Scientist: How does a small helical binder hold a surface where greasy side chains lie among long, positively charged ones? That is the problem posed by this site on the small ribosomal subunit protein uS7 domain-containing protein from Cryptophyceae.

Target sequence: MSVNIKKKLLISAYLKLFLKQGKQGKTEKLLKLSFSNLKKIKQMNPLLLFLDFIKKARPFCEVKSLRIRGSIQKIPVIIKQNRQKSLVLRWLLTNTVSRNEKTIVESLSKELIETVALQSRTIKVCDEMHKSAELNKIFIQFKN

Starting binder sequence: MSEEEKEEELMDEIEELLKKAEENGSLSKKEMRALMVKVIALIIGLPKEEVDRILKDVLGIDN

This is the structural model for those sequences.
Amino acid sequence: MSVNIKKKLLISAYLKLFLKQGKQGKTEKLLKLSFSNLKKIKQMNPLLLFLDFIKKARPFCEVKSLRIRGSIQKIPVIIKQNRQKSLVLRWLLTNTVSRNEKTIVESLSKELIETVALQSRTIKVCDEMHKSAELNKIFIQFKN
Amino acid sequence: MSEEEKEEELMDEIEELLKKAEENGSLSKKEMRALMVKVIALIIGLPKEEVDRILKDVLGIDN
Repeated sequence: MSVNIKKKLLISAYLKLFLKQGKQGKTEKLLKLSFSNLKKIKQMNPLLLFLDFIKKARPFCEVKSLRIRGSIQKIPVIIKQNRQKSLVLRWLLTNTVSRNEKTIVESLSKELIETVALQSRTIKVCDEMHKSAELNKIFIQFKN
Repeated sequence: MSEEEKEEELMDEIEELLKKAEENGSLSKKEMRALMVKVIALIIGLPKEEVDRILKDVLGIDN
């Protein structure tokens, strides 16, 4: 069995346990309700959808301001893999919290649904970061 | 240790907790929290300690 298939099977088994167990902390209960909503709407394991989404939302480049020969220049740089993954998780969660729905359960459900459809704020932030890096790549060429 | 070996070790930890839940019918609150963090870490590809820190930072999760 391939590692990817085993990974998906473990995620599916976890979701089944997570949705059934009643003794959970406050955060787990919030996630349980959100994932139940999403599973009903999408008819798929929401954690597997999340896995697919992360590949799409991961930023690869950002712009850094570096001092070069006494002047500050904006240089596009490749983001280290762990930072890419941290940014994706942070953006998803912060964009969920910033939504104006009545409950955080509703906010998380909508952010995940929109993210799978590539229409979320999380995807927009990633696209804007890549667009900024491309623009600054052009400026480097002109300066050299 | 390669990223594939780290991922395999994490999958073994998740599988062990899932087997325990099947045998006992449930997991403790602490074990469910640990399992949740491990599964999110597996999905994202981050160390479970980093995932736990991000969840606490952004959502204020203390449980």

Colleague: It has to bury hydrophobic surface without leaving charges stranded. All the structures and binding effects here are computed, and none is measured. We compare each variant with the parent, the best design so far.

Scientist: Take Glu8Arg, in the binder's first helix. Glu8 only grazes target Val3 and Lys6.

Colleague: It is predicted to be tolerated. Arg8 finds no lasting partner, so charge probably matters little here. The parent stays.

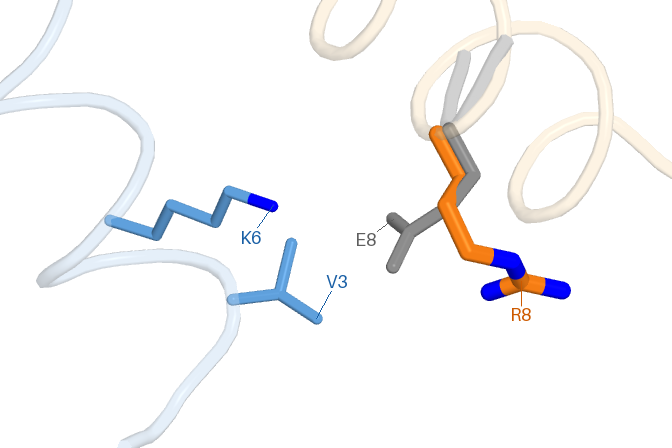
Glu8Arg near Val3 and Lys6, with the old side chain gray, the new one orange and target residues blue. Each close-up shows one of several predicted models, with close polar atoms joined by dashes; only those that persist from model to model count as bonds in the text.

Scientist: And Leu18Phe? In the same helix, Leu18 rests against target Ala13 and Tyr14.

Colleague: Predicted affinity holds level. The ring also reaches target Leu10 and Leu17, but binder Leu27 loses its backbone hydrogen bond to target Gln21, perhaps cancelling the gain. Leu18 stays.

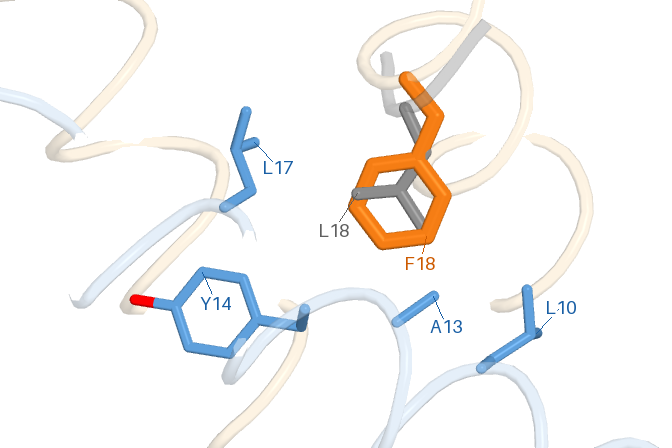
Leu18Phe with target Leu10, Ala13, Tyr14 and Leu17.

Scientist: What about Asn63Asp, at the binder's tail? Asn63 brushes target Gly25 and Glu28.

Colleague: Predicted affinity is about the same, so we keep Asn63. The aspartate meets Gly25 and hydrogen-bonds to the target's Lys26 backbone, but repulsion from Glu28 may offset that.

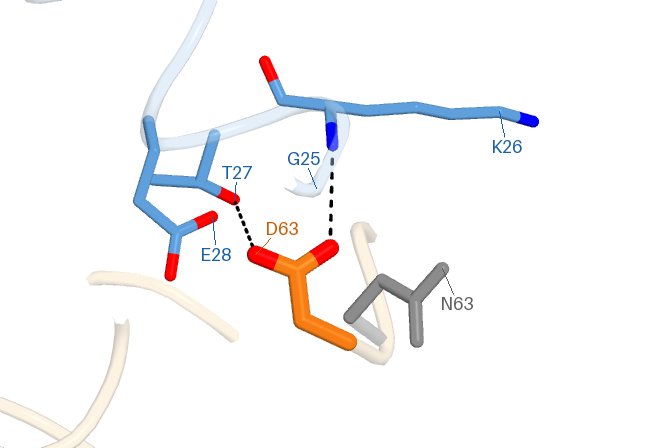
Asn63Asp beside target residues Gly25 to Glu28.

Scientist: In helix three, Val51 skims target Leu89, and Val58 lies against Leu93 and Thr94. What does Val51Gln + Val58Ala do?

Colleague: Predicted affinity falls sharply, with no reliable bound arrangement. Making one valine polar and shrinking the other plausibly weakens hydrophobic packing. Both valines stay.

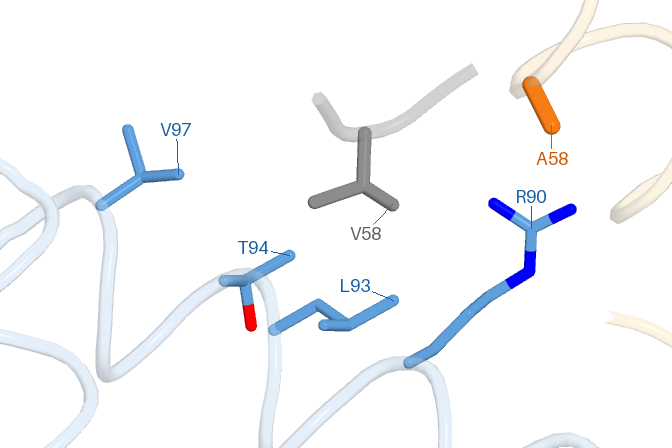
Val58Ala overlaid on the parent's pose, near target Leu93 and Thr94.

Scientist: Consider Lys29Gln + Ile43Gln + Gly45Asp + Asp57Trp. Lys29 grazes target Lys23 to Gly25, and Ile43 nestles among Ile11, Leu47, Phe50 and Leu51. Gly45's backbone bonds to target Lys85, and Asp57 pairs with Arg90.

Colleague: The set is predicted to be severely damaging and is dropped. Its placement is uncertain. An amide in a greasy pocket and a lost salt bridge are both suspects.

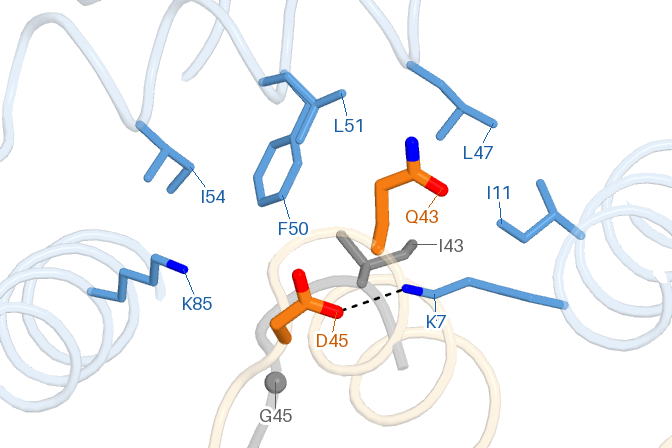
Ile43Gln + Gly45Asp with target Lys7, Ile11, Leu47, Phe50, Leu51 and Lys85.

Scientist: How about Glu7Asp + Glu8Val + Met11Ile + Ser28Lys? Glu7 forms a salt bridge with target Lys7, and Met11 covers Val3, Lys6, Lys7 and Leu10. Glu8 brushes target Val3 and Lys6, and Ser28 brushes Gln21.

Colleague: Together they are predicted to be tolerated, leaving the parent in place. The shorter Asp7 loses the bridge, Ile11 keeps most of the packing, and Val8 and Lys28 contribute little. New contacts, including binder Ile14 on target Leu10, may compensate.

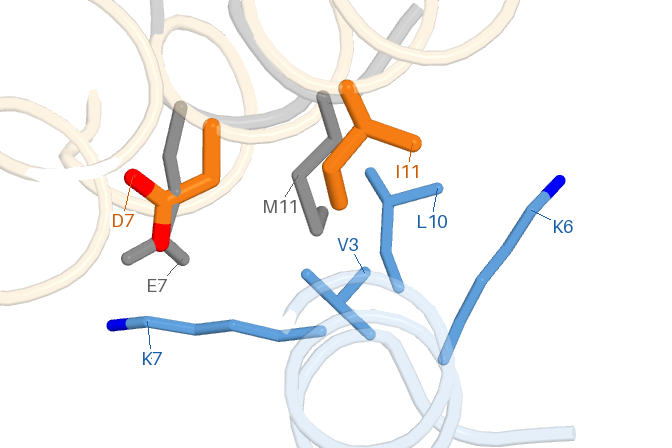
Met11Ile + Glu7Asp with target Val3, Lys6, Lys7 and Leu10.

Scientist: What of Lys29Arg + Met32Arg, in helix two? Lys29 is only loosely engaged, while Met32 presses on target Leu17, Phe18 and Gln21.

Colleague: Predicted affinity rises, and this becomes the parent. The contacts don't explain it: Arg29 has no stable partner, Arg32 only skims target Gln21, Lys23, Gln24 and Glu28, and binder Leu27 loses its hydrogen bond.

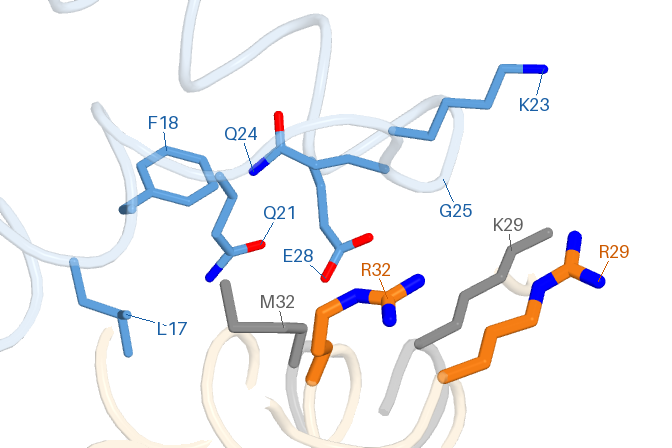
Met32Arg + Lys29Arg near target Leu17, Phe18, Gln21 and Glu28.

Scientist: Take Glu7Asp + Leu42Ala + Leu46Gly + Val51Gln. Glu7 pairs with target Lys7. Leu42 contacts Ile11 and Lys7, bonding to the latter through its backbone. Leu46, in a loop, covers target Asn82, Lys85 and Ser86, and Val51 meets Leu89.

Colleague: Predicted affinity decreases steeply, and no dependable complex emerges. Asp7 appears in a tolerated variant, so the lost hydrophobic side chains seem likelier causes. The parent stands.

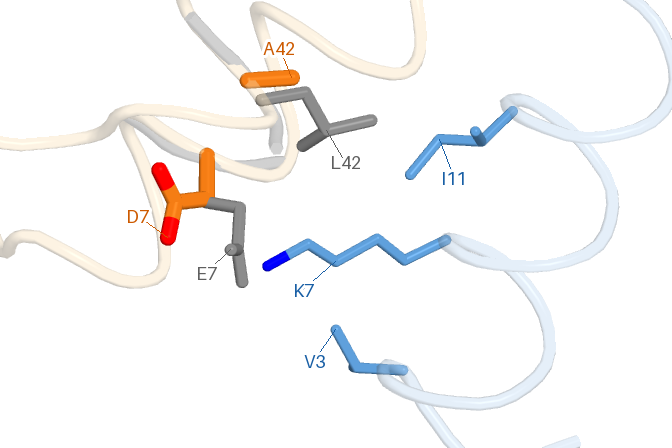
Leu42Ala + Glu7Asp overlaid on the parent's pose, with target Val3, Lys7 and Ile11.

Scientist: And Leu42Pro + Ile43Val? These neighbours in helix two touch target Lys7 and Ile11, and the pocket around Leu47, Phe50 and Leu51.

Colleague: The pair is predicted to be very damaging, with no settled binding mode, and is discarded. Proline may distort the helix, and valine may underfill the pocket.

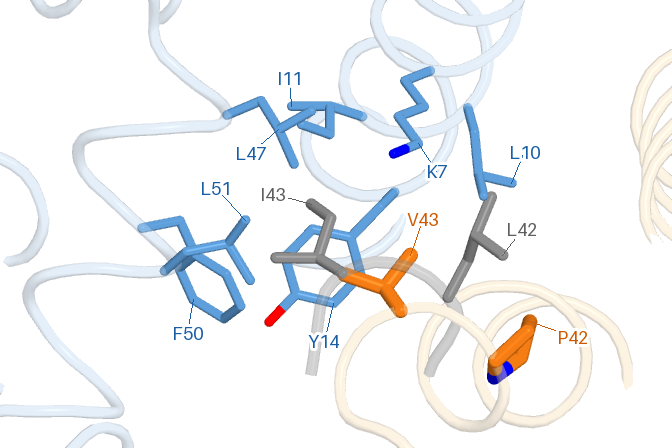
Ile43Val + Leu42Pro with target Lys7, Ile11, Leu47, Phe50 and Leu51.

Scientist: What happens with Glu8Asp + Leu46Asp + Leu59Pro + Ile61Met? Glu8 has no regular partner, and Leu46 covers target Asn82, Lys85 and Ser86. Leu59 grazes target Thr27, Leu30, Leu93 and Val97, and Ile61 rests on Lys26 and Thr27.

Colleague: Predicted affinity falls a long way, so nothing carries forward. Without a trustworthy structure, I can only suspect the charge replacing Leu46 or the proline in helix three.

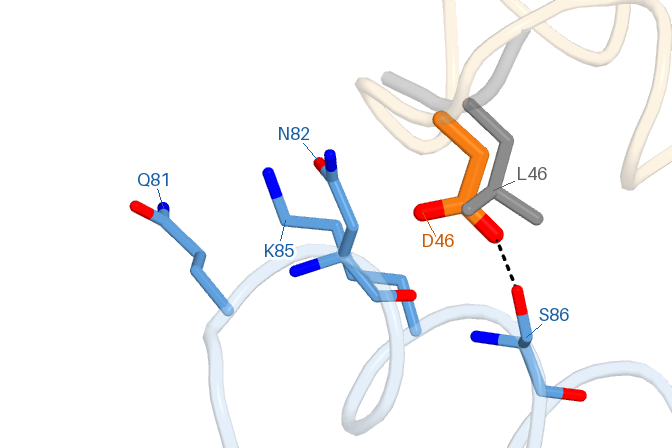
Leu46Asp with target Gln81, Asn82, Lys85 and Ser86.

Scientist: What about Arg33Phe? In helix two, Arg33 makes only glancing contact with target Glu28.

Colleague: It is predicted to be advantageous and joins the parent. Phe33 settles against target Leu93, Thr96, Val97 and Ile104, a mostly nonpolar patch that probably suits a ring better than a charge. The binder appears to shift too: Arg29 bonds to the target's Val97 backbone, and Met36 leaves target Thr27, Glu28 and Leu31.

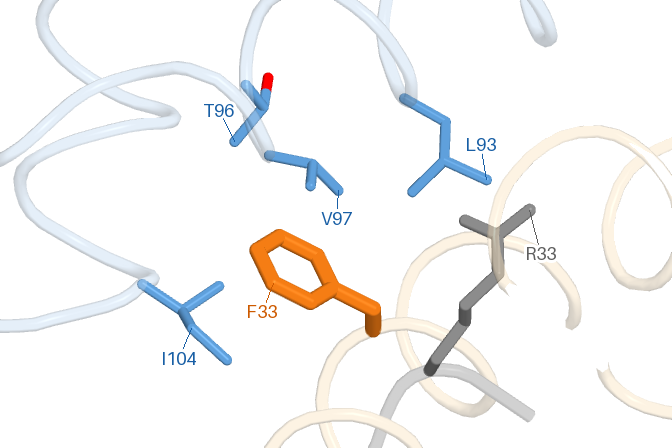
Arg33Phe, with the old binder overlaid on the new pose, beside target Leu93, Thr96, Val97 and Ile104.

Scientist: Consider Ile40Thr + Gly45Asp. Ile40, in helix two, leans on target Phe50 and Leu89. Gly45, in the following loop, now just brushes Asn82 and Lys85.

Colleague: Predicted affinity decreases greatly, and the binder has no convincing position. A hydroxyl among hydrophobic residues could be costly, though the pair can't establish that. The parent is unchanged.

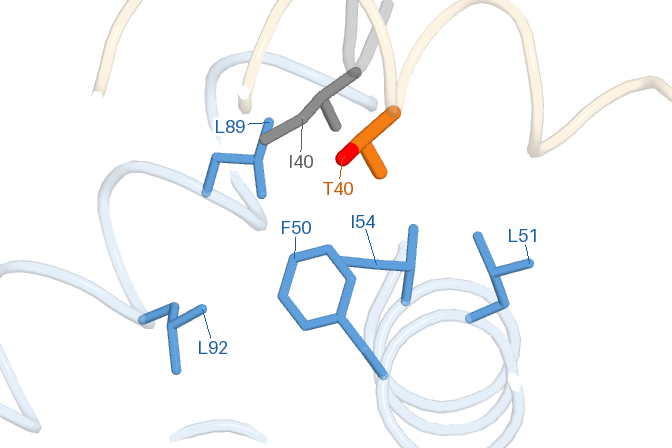
Ile40Thr with target Phe50, Leu51, Ile54, Leu89 and Leu92.

Scientist: And Gly45Asp alone, replacing that lightly engaged glycine?

Colleague: It is predicted to be tolerated, without displacing the parent. Asp45 forms a salt bridge with target Lys7, and binder Leu42's backbone bonds to that lysine too. The preceding loss therefore seems to involve Thr40, alone or with Asp45.

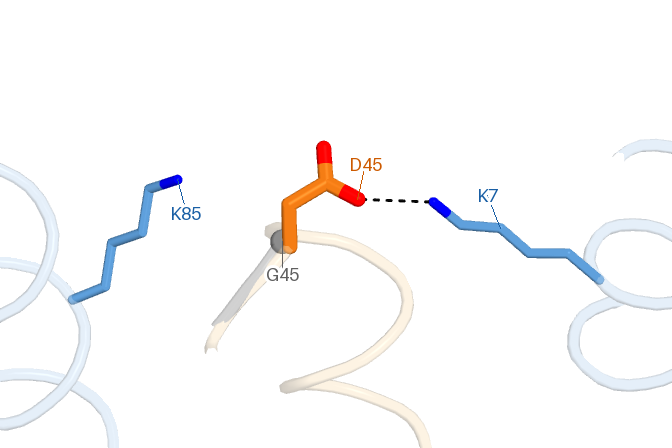
Gly45Asp with target Lys7 and Lys85.

Scientist: What about Val39Thr + Ile40Thr + Gly45Asp + Asp57Ser? Val39 touches target Tyr14, Ile40 touches Phe50 and Leu89, Gly45 skims Asn82 and Lys85, and Asp57 pairs with Arg90.

Colleague: Predicted affinity increases, and all four enter the parent. Thr39 meets target Ile11 and Tyr14, Thr40 keeps Leu89, Asp45 bridges to Lys7, and Ser57 hydrogen-bonds to Arg90. Binder Met36 gains target Tyr14 and Leu92. The previously damaging pair is included, so its effect evidently depends on Thr39, Ser57 or both, perhaps through repacking.

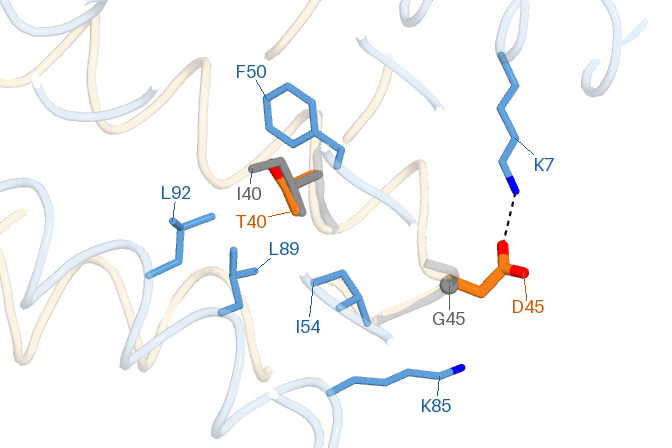
Ile40Thr + Gly45Asp with target Lys7, Phe50, Lys85 and Leu89.

Scientist: And Lys30Glu + Ser57Glu? Lys30 has no consistent target contact, and Ser57 has its hydrogen bond to target Arg90.

Colleague: Predicted affinity rises, making this the parent. Glu57 restores a salt bridge with Arg90, while Glu30 stays unpartnered. The bridge is the visible explanation, but extra negative charge may also help against this basic target.

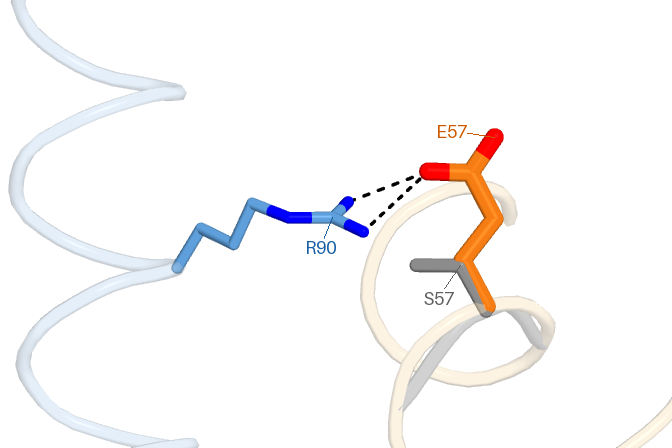
Ser57Glu with target Arg90.

Scientist: Take Phe33Met + Val37Met. Phe33 occupies the target patch around Val97 and Ile104, and Val37 sits on Leu89 and Leu93.

Colleague: They are predicted to be strongly damaging, with no well-defined complex. Methionine is hydrophobic too, so shape probably matters: it may fit worse than the flat ring, or crowd the valine's space. Neither is kept.

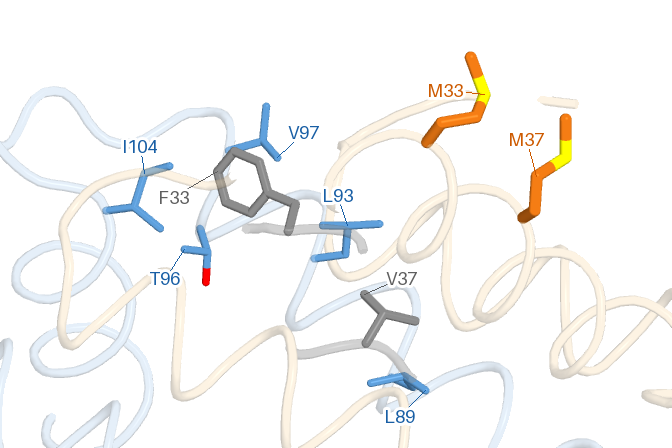
Phe33Met + Val37Met overlaid on the parent's pose, with target Leu89, Leu93, Val97 and Ile104.

Scientist: How does Ile44Thr + Asp45Glu fare? Ile44 contacts target Ile54 and Lys85, with a backbone bond to the lysine. Asp45 pairs with target Lys7.

Colleague: Predicted affinity falls markedly, so the parent stays. Glu45 bridges to both Lys7 and Lys85, but Thr44 trades the old contacts for target Phe50. Binder Arg29 and Arg32 also leave target Ile104, and Phe33 leaves Leu93. The lost packing apparently outweighs the added salt bridge.

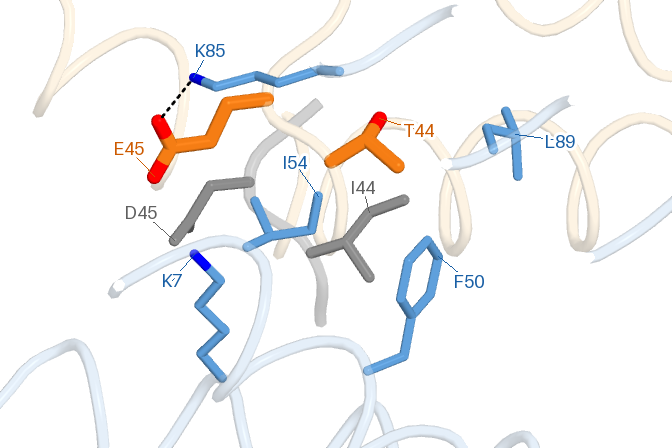
Ile44Thr + Asp45Glu, with the old binder overlaid on the new pose, near target Lys7, Phe50, Ile54 and Lys85.

Scientist: What of Arg29Tyr + Val37Pro + Asp45Gly + Leu59Ile? Arg29 bonds to the target's Val97 backbone and rests on Ile104. Val37 meets target Leu89 and Leu93, Asp45 pairs with Lys7, and Leu59 touches Leu93.

Colleague: There is a large decrease in predicted affinity, and the docking is unresolved. Glycine serves at 45 in earlier parents, so I suspect the mid-helix proline more, though nothing isolates it. The set is dropped.

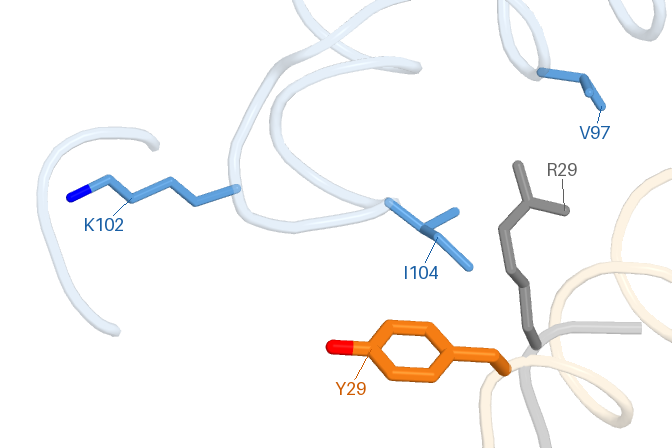
Arg29Tyr overlaid on the parent's pose, with target Val97, Lys102 and Ile104.

Scientist: And Met36Gln + Leu46Ser? Met36 lies among target Tyr14, Leu92, Leu93 and Leu108, and Leu46 covers Asn82, Lys85 and Ser86.

Colleague: Predicted affinity falls heavily, with no credible bound structure, and the parent stays. Both substitutions put polar groups where nonpolar side chains pack, probably making burial less favorable.

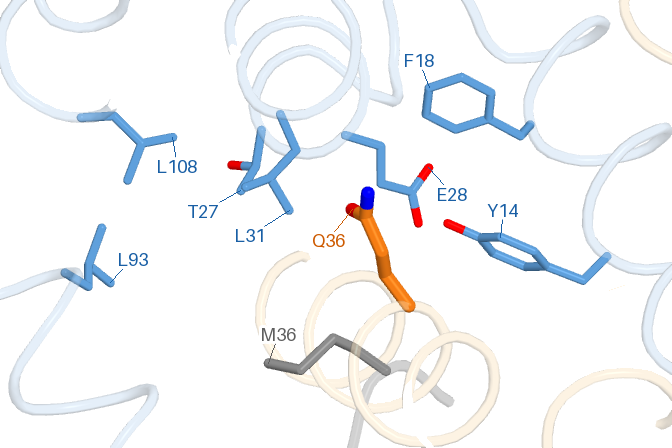
Met36Gln with target Tyr14, Phe18, Leu93 and Leu108.

Scientist: Which design is best overall?

Colleague: The parent carrying Lys29Arg + Lys30Glu + Met32Arg + Arg33Phe + Val39Thr + Ile40Thr + Gly45Asp + Asp57Glu. Its predicted affinity is far above the starting binder's, and its interface is modelled with confidence.

Final binder sequence: MSEEEKEEELMDEIEELLKKAEENGSLSREERFALMVKTTALIIDLPKEEVDRILKEVLGIDN

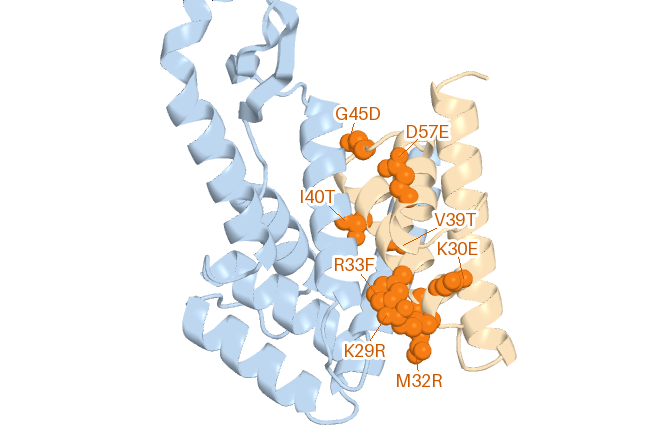
The final complex, with the target pale blue, the binder pale orange and side chains that differ from the start as orange spheres.

Scientist: So what does this target want from a binder?

Colleague: The predictions favor a well-fitted hydrophobic face centred on helix two. The clearest single gain is an aromatic ring at binder position 33, against target Leu93, Val97 and Ile104. They also favor keeping the binder's nonpolar Met36, Val37, Leu42, Ile43, Ile44, Leu46 and Val58, although that evidence comes from combined substitutions.

Around this core, the best design places the acids Glu7 and Asp45 by target Lys7, Asp12 and Glu15 by Lys6, and Glu57 by Arg90. Its Arg29 reaches the target's Val97 backbone, and threonines suit positions 39 and 40 in the right combination. Added contacts at 18, 45 or 63 alone bring no predicted gain. The predictions argue against prolines within helices, shrinking the core side chains or making them polar, and giving up packing for another salt bridge.